# Antibody Fv variants against a DNA binding protein

Target, a DNA binding protein: MNATEMLNHILGLDRSDEERSADYHATGDKAFASADDLIAQARELMATDPYKAEELLNLAESRVAQARNYWAR

Starting Fv, numbered sequentially along each chain: VH: QVQLVQSGAEVKKPGSSVKVSCKASGYTFTSYSISWVRQAPGQGLEWIGGITALNDFTNYNAKFQGRVTITVDKSTTTAYMELSSLRSEDTAVYFCARGDLSGISGGMDVWGQGTTVTVSS VL: DIQMTQSPSSLSASVGDRVTITCKASQSIGSSLAWYQQKPGKAPKFLIYAASNLASGVPDRFSGSGSGTDFTLTISSLQPEDFATYFCQQYDFIPFTFGQGTKLEIK

The two are predicted to dock like this:
Amino acid sequence: MNATEMLNHILGLDRSDEERSADYHATGDKAFASADDLIAQARELMATDPYKAEELLNLAESRVAQARNYWAR
Amino acid sequence: QVQLVQSGAEVKKPGSSVKVSCKASGYTFTSYSISWVRQAPGQGLEWIGGITALNDFTNYNAKFQGRVTITVDKSTTTAYMELSSLRSEDTAVYFCARGDLSGISGGMDVWGQGTTVTVSS
Amino acid sequence: DIQMTQSPSSLSASVGDRVTITCKASQSIGSSLAWYQQKPGKAPKFLIYAASNLASGVPDRFSGSGSGTDFTLTISSLQPEDFATYFCQQYDFIPFTFGQGTKLEIK
Repeated sequence: MNATEMLNHILGLDRSDEERSADYHATGDKAFASADDLIAQARELMATDPYKAEELLNLAESRVAQARNYWAR
Repeated sequence: QVQLVQSGAEVKKPGSSVKVSCKASGYTFTSYSISWVRQAPGQGLEWIGGITALNDFTNYNAKFQGRVTITVDKSTTTAYMELSSLRSEDTAVYFCARGDLSGISGGMDVWGQGTTVTVSS
Repeated sequence: DIQMTQSPSSLSASVGDRVTITCKASQSIGSSLAWYQQKPGKAPKFLIYAASNLASGVPDRFSGSGSGTDFTLTISSLQPEDFATYFCQQYDFIPFTFGQGTKLEIK
């Protein structure tokens, strides 16, 4: 068990092998990574195109909600 | 008004690839997702994957084992699905359908007319 | 993957009949269920979303109910244009999956 796995266990984030191996957890991770990328893009646009930046932030919020739904399986 | 128009029928040999197009009109393309669904003769509907047009966020049905690529061209408001390493069991009608921007609510509210792909030797 | 099972696979009915079609999910999907109508040679038509909400332009003789694993589509007074195949679809988790279909035929 590596340090990341031990930390997840301590925080109650470690899941059964079925839960960890399910495509749902991987999909949640992918959605969360998309949210991070959208936030980074919004930050770059905030001064020059604030309406586009807001659109990206709204989608990032949806991606976080999607990640939570998939992680909770 | 809202419309998805697909490319024409294709006849393909096993081992080849097919690329189906789906031209969207009558709505803001980047406010929705596009999904691809197929229907083999005498079979039900099978979700292949989808893409969020705004940021090219793709999700695929694992069944297609990395043989599928879904893309969008925002300048032409067109989605594409490319399926490679074709087999006879890939013979089906392929539909594009519009979904929610997030992919987590609602169904597929607008469908293209379908594209028949026939794989035979 | 979430398996969606429809019942019956087919049925015959007369104009004016009340028809009920069921759909069962292999795990809870909350209310994340859509119904579609498909006629031969045509794309599916969106009927119902979130288990019970009618899509735009769908007649009010169509209704949906259920949550969790058990869902129904009801047509209160069957019309000639309602003879088609009906599919349920879950959209709670990818891959999104469809029931095998229920073919509604004229008696």

Nothing here was measured experimentally; all structures and binding effects are computational predictions.

## Aromatic residues of CDR-H2 and CDR-L3

The heavy-chain Phe57 to Tyr mutant was predicted to bind less strongly than the starting design. In CDR-H2, Phe57 had rested against target Lys30, Ala31, Ser34 and Arg63. The added hydroxyl may have been hard to accommodate there, but the mutant could not be placed reliably on the target.

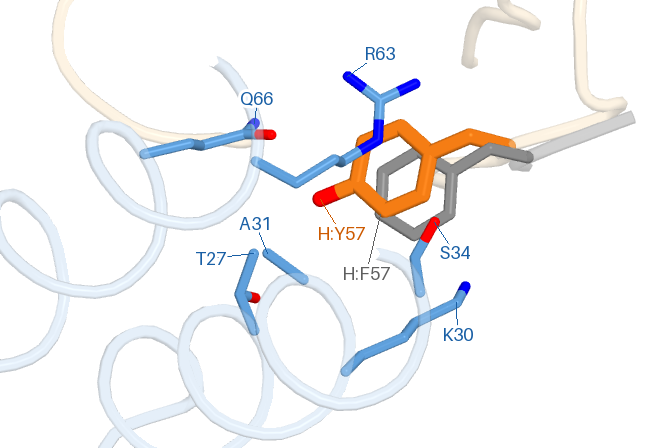
Heavy-chain Phe57 to Tyr, overlaid on the earlier pose, with the old side chain gray, the new one orange and target residues including Lys30, Ala31, Ser34 and Arg63 blue. The close-ups each come from a single predicted structure, whose polar contacts are dashed; the text counts only contacts that most of the models share.

The computed outcome of light-chain Phe93 to Thr, in CDR-L3, was a loss of binding relative to the starting design. The ring had touched target Tyr24, Asn69, Tyr70 and Arg73, a surface that a short, polar threonine probably could not cover. No dependable pose emerged, and the starting design was retained.

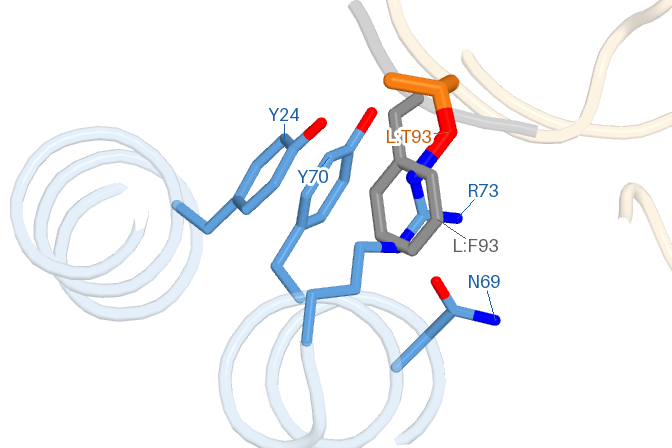
Light-chain Phe93 to Thr, with target Tyr24, Asn69, Tyr70 and Arg73.

## CDR-H3 and the neighbouring light-chain contacts

According to the prediction, the mutant combining heavy-chain Leu101 to Arg and Ile104 to Thr bound far better than the starting design. Arg101 kept leucine's packing against target Leu59 and added a salt bridge to target Glu55 and a hydrogen bond to its backbone. Arginine suits such a site, with a hydrocarbon stem to lie against leucine and a positive tip to meet the acid. Thr104 lay against target Gln66, as isoleucine had.

Elsewhere, heavy-chain Thr52 gained contact with target Leu59, and light-chain Asp92 formed a hydrogen bond to target Asn69. The new charge pair was a plausible source of the gain, although neither substitution was tested alone. Both were carried forward in the best design so far.

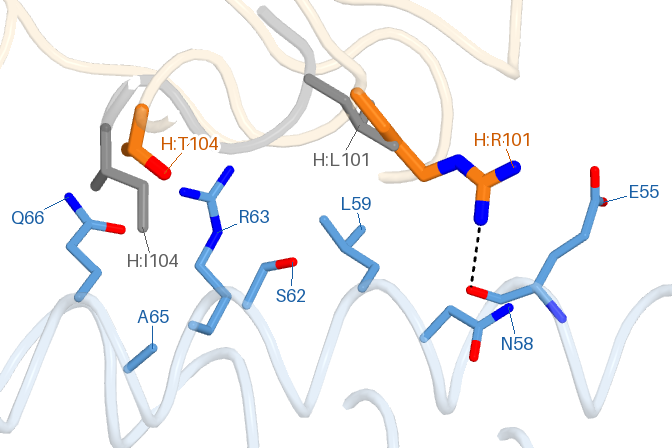
Heavy-chain Leu101 to Arg and Ile104 to Thr, with target residues including Glu55, Leu59 and Gln66.

Light-chain Asp92 to Tyr marked a large regression in predicted binding from the best design so far. Besides its hydrogen bond to target Asn69, the aspartate had formed a salt bridge with target Arg73. Tyrosine removed the charge and added bulk, either of which might explain why the mutant had no well-defined placement.

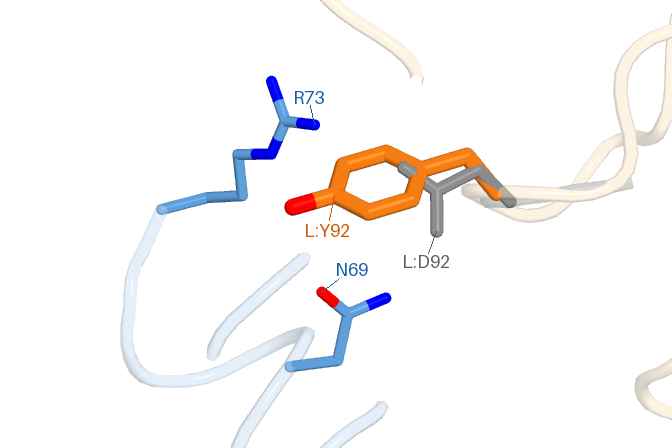
Light-chain Asp92 to Tyr, overlaid on the earlier pose beside target Asn69 and Arg73.

## Packing and polar contacts in CDR-H2 and CDR-L3

With heavy-chain Leu54 to Ile and Phe57 to Pro, predicted affinity decreased sharply. Leu54 had lain against target Glu55, Leu56 and Leu59, while Phe57 covered the patch between target Lys30 and Arg63. Proline removes the aromatic face and restricts the backbone, so it may have distorted CDR-H2. The pose was uncertain, however, and the two effects could not be separated.

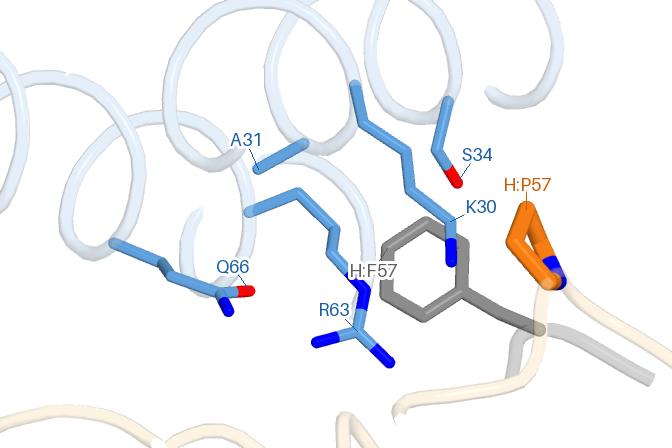
Heavy-chain Phe57 to Pro, overlaid on the earlier pose near target Lys30, Ala31, Ser34 and Arg63.

Following heavy-chain Phe57 to Tyr, now made in the design carrying Arg101 and Thr104, the modelled complex showed impaired binding. The Fv adopted a different pose, with Tyr57 against target Tyr24 and Arg73 instead of Lys30, Ala31, Ser34 and Arg63. This suggested that the original site accepted tyrosine poorly in this background.

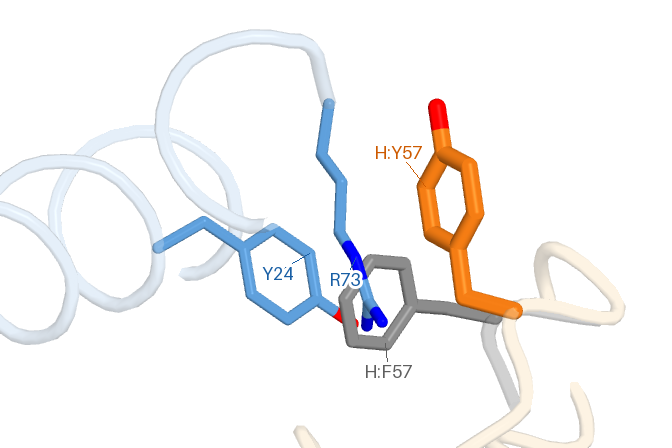
Heavy-chain Phe57 to Tyr, with the earlier binder overlaid on the new pose beside target Tyr24 and Arg73.

The light-chain Ile94 to Ala mutant was expected to bind far less strongly than the best design so far. Ile94 had nestled against target Thr27 and Tyr70 and made a backbone hydrogen bond to Tyr70. The mutant gave no trustworthy pose, perhaps because a methyl group supplied too little nonpolar surface to seat the loop.

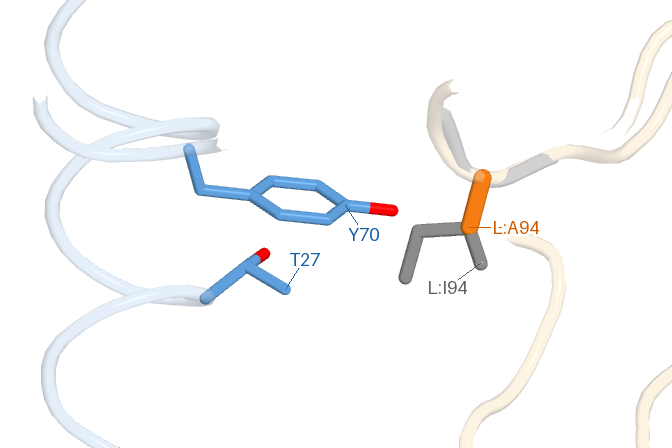
Light-chain Ile94 to Ala, overlaid on the earlier pose beside target Thr27 and Tyr70.

The predicted outcome of heavy-chain Asn55 to Tyr was a large loss of binding. The compact asparagine had hydrogen-bonded to target Ser34 and touched target Leu38. A bulky ring may not have fitted that space, though no reliable model of the complex was obtained to confirm this.

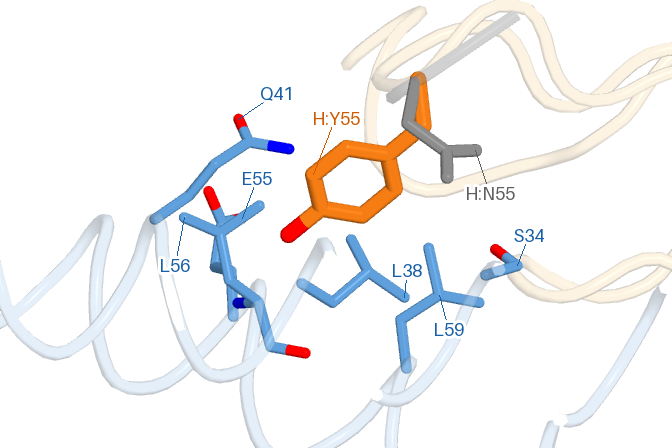
Heavy-chain Asn55 to Tyr, overlaid on the earlier pose near target Ser34, Leu38 and Leu59.

According to the prediction, the mutant with heavy-chain Thr52 to Gly and Leu54 to Gly bound far worse than the best design so far. Thr52 had touched target Leu59 and hydrogen-bonded to target Arg63, and Leu54 had covered target Glu55, Leu56 and Leu59. The glycines removed both side chains and probably loosened the loop. The mutant's position on the target remained unresolved.

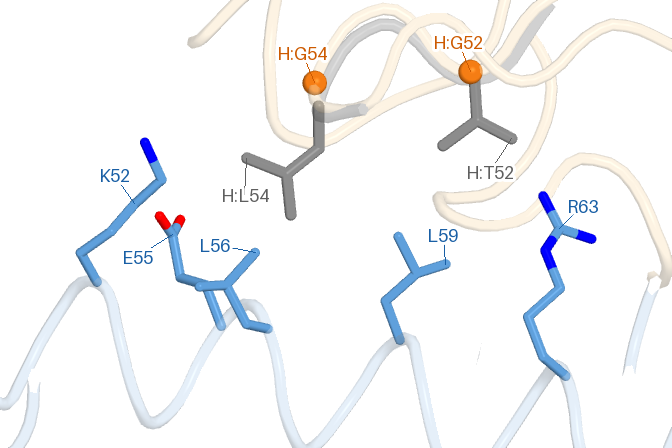
Heavy-chain Thr52 to Gly and Leu54 to Gly, overlaid on the earlier pose near target Glu55, Leu56, Leu59 and Arg63.

Heavy-chain Asn55 to Asp marked an improvement in predicted binding over the best design so far. The residue gave up its hydrogen bond to target Ser34, stayed against target Leu38, and gained packing with target Leu59 and a salt bridge to target Arg63. Aspartate is nearly the same size as asparagine, so the likely benefit was a complementary charge without crowding. The gain came despite the loss of a backbone hydrogen bond between heavy-chain Ser102 and target Arg63, and of the salt bridge between light-chain Asp92 and target Arg73. Asp55 was carried forward.

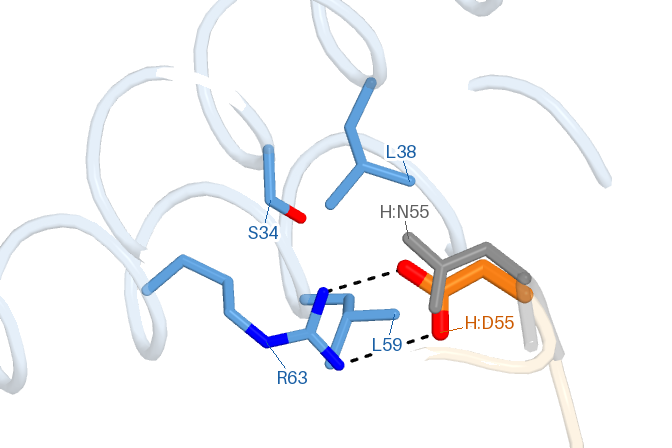
Heavy-chain Asn55 to Asp, with target Ser34, Leu38, Leu59 and Arg63.

## Heavy-chain position 101 and light-chain position 94

With heavy-chain Arg101 to Glu and light-chain Ile94 to Leu, computed affinity fell steeply. In the Asp55 design, Arg101 had rested on target Leu59 without its earlier salt bridge. Glu101 merely grazed target Ser62, possibly repelled by nearby target Glu55. Leu94 kept the backbone hydrogen bond to target Tyr70 but lost isoleucine's packing there and at target Thr27, suggesting that branching mattered. Light-chain Asp92 also lost its hydrogen bond to target Asn69. Either substitution could have driven the decline.

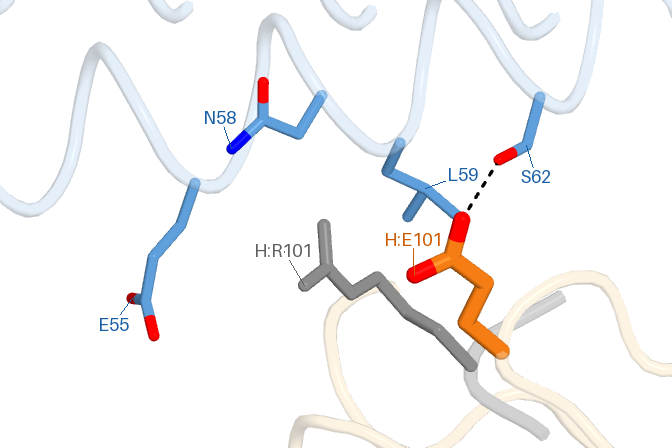
Heavy-chain Arg101 to Glu, with target Glu55, Asn58, Leu59 and Ser62.

## Heavy-chain positions 54 and 57

Following heavy-chain Leu54 to Met and Phe57 to His, the complex showed weaker predicted binding. Methionine reached the same target residues as leucine, whereas histidine kept target Lys30 and Arg63 but lost Ala31 and Ser34. The contacts pointed toward the smaller, more polar ring, although a cost from methionine could not be excluded.

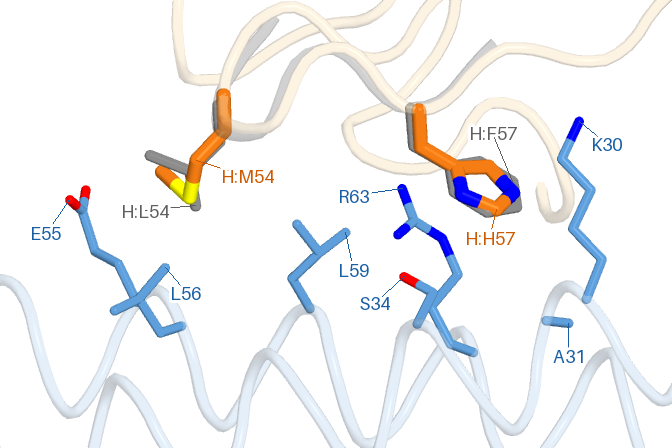
Heavy-chain Leu54 to Met and Phe57 to His, with target residues including Lys30, Leu56, Leu59 and Arg63.

The mutant with heavy-chain Leu54 to Ile and Phe57 to Tyr was predicted to bind about as strongly as the best design so far. Tyr57 kept phenylalanine's contacts and added a hydrogen bond to the backbone of target Ala31, while Ile54 touched only target Leu56. Heavy-chain Arg101 regained its salt bridge to target Glu55, but heavy-chain Thr52 and Asp55 lost contact with target Leu59. These changes may have cancelled out. Tyrosine thus appeared tolerable in some settings, perhaps owing to the neighbouring Asp55 or Ile54. Neither substitution was kept.

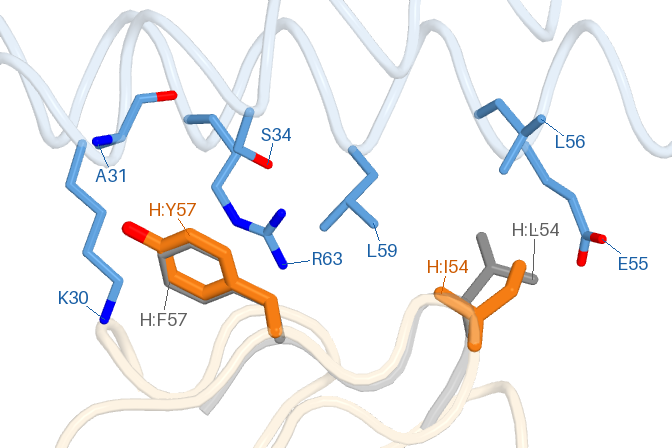
Heavy-chain Leu54 to Ile and Phe57 to Tyr, with target residues including Ala31, Leu56, Leu59 and Arg63.

The modelled outcome of heavy-chain Phe57 to Val was a loss of binding. Valine retained target Arg63 but was apparently too short to reach target Lys30, Ala31 and Ser34. Heavy-chain Arg101 picked up contact with target Asn58, while light-chain Ile94 lost its packing against target Thr27 and Tyr70. The ring may therefore have helped to seat the light chain as well.

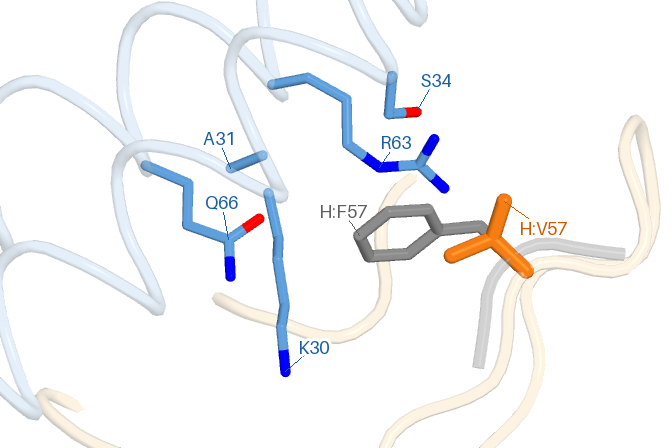
Heavy-chain Phe57 to Val, with target Lys30, Ala31, Ser34, Arg63 and Gln66.

## CDR-H3 and CDR-L3 together

According to the prediction, the mutant combining heavy-chain Thr104 to Gly and light-chain Phe93 to Leu bound better than the best design so far. Gly104 only brushed target Gln66, where threonine had packed, but heavy-chain Ser102 gained backbone and side-chain hydrogen bonds to that glutamine. Glycine may have given the loop the room or flexibility to form them.

Leu93 lost contact with target Asn69 but still covered target Tyr24, Tyr70 and Arg73, suggesting that a sizeable nonpolar side chain sufficed without a ring. Light-chain Asp92 recovered its salt bridge to target Arg73, while light-chain Gln27 lost a hydrogen bond to target Tyr24. Both substitutions were carried forward, with their separate contributions unknown.

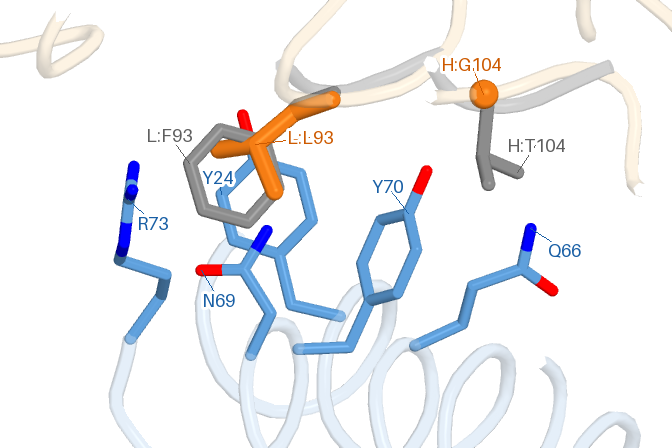
Heavy-chain Thr104 to Gly and light-chain Phe93 to Leu, with target Tyr24, Gln66, Asn69, Tyr70 and Arg73.

Heavy-chain Arg101 to Phe with light-chain Ile94 to Ala marked a large predicted regression from the best design so far. Phe101 stayed against target Leu59 but could not form the salt bridge to target Glu55, and Ala94 made no consistent contact. Hydrogen bonds from light-chain Asp92 to target Asn69 disappeared, as did the backbone bond from heavy-chain Ser102 to target Gln66. Heavy-chain Lys74 also came close to the like charge of target Lys52. New contacts from light-chain Gln27 to target Arg20 and from light-chain Asp92 to target Tyr24 evidently did not compensate. Because Ala94 alone had already been very costly, the effect of Phe101 remained unclear.

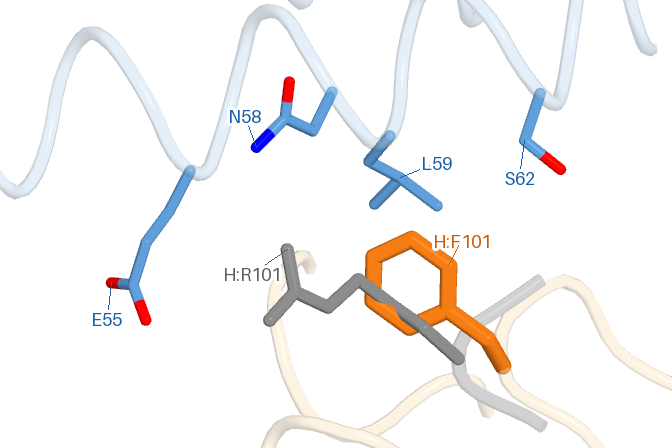
Heavy-chain Arg101 to Phe, with target Glu55, Asn58, Leu59 and Ser62.

## The whole interface

The best design overall carried heavy-chain Asn55 to Asp, Leu101 to Arg and Ile104 to Gly (by way of Thr), together with light-chain Phe93 to Leu. It was predicted to bind far better than the starting design, with a confidently modelled interface.

Its sequence: VH: QVQLVQSGAEVKKPGSSVKVSCKASGYTFTSYSISWVRQAPGQGLEWIGGITALDDFTNYNAKFQGRVTITVDKSTTTAYMELSSLRSEDTAVYFCARGDRSGGSGGMDVWGQGTTVTVSS VL: DIQMTQSPSSLSASVGDRVTITCKASQSIGSSLAWYQQKPGKAPKFLIYAASNLASGVPDRFSGSGSGTDFTLTISSLQPEDFATYFCQQYDLIPFTFGQGTKLEIK

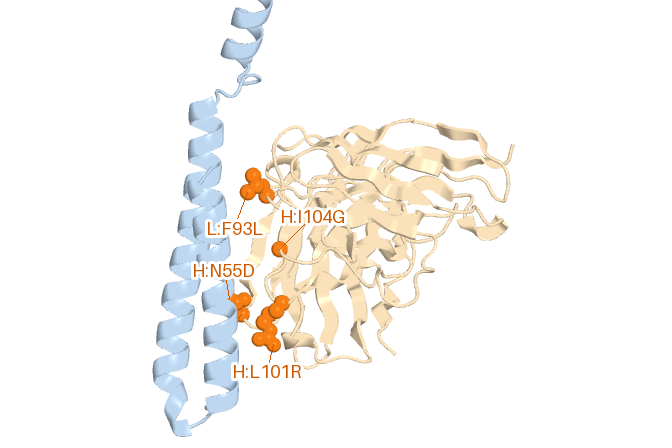
The whole final complex, with the target pale blue, the binder pale orange and the side chains that differ from the start as orange spheres.

The predictions favored nonpolar packing on the target's helices, bordered by complementary charges. Heavy-chain Asp55 paired with target Arg63, heavy-chain Arg101 with target Glu55, and light-chain Asp92 with target Arg73. The preferred packing residues were leucine at heavy-chain 54, a full-sized aromatic ring at heavy-chain 57, a substantial hydrophobic side chain at light-chain 93, and isoleucine at light-chain 94. Small polar residues at heavy-chain 52 and 102 supplied hydrogen bonds to target Arg63 and Gln66, respectively, while heavy-chain 104 needed no side chain.

The predictions disfavored tyrosine at heavy-chain 55 or light-chain 92, and small side chains at heavy-chain 57 or light-chain 93 and 94. Tyrosine at heavy-chain 57 was at best part of a neutral pair. On the weaker evidence of double mutants, they also argued against glycines at heavy-chain 52 and 54, proline or histidine at heavy-chain 57, and an acidic residue at heavy-chain 101.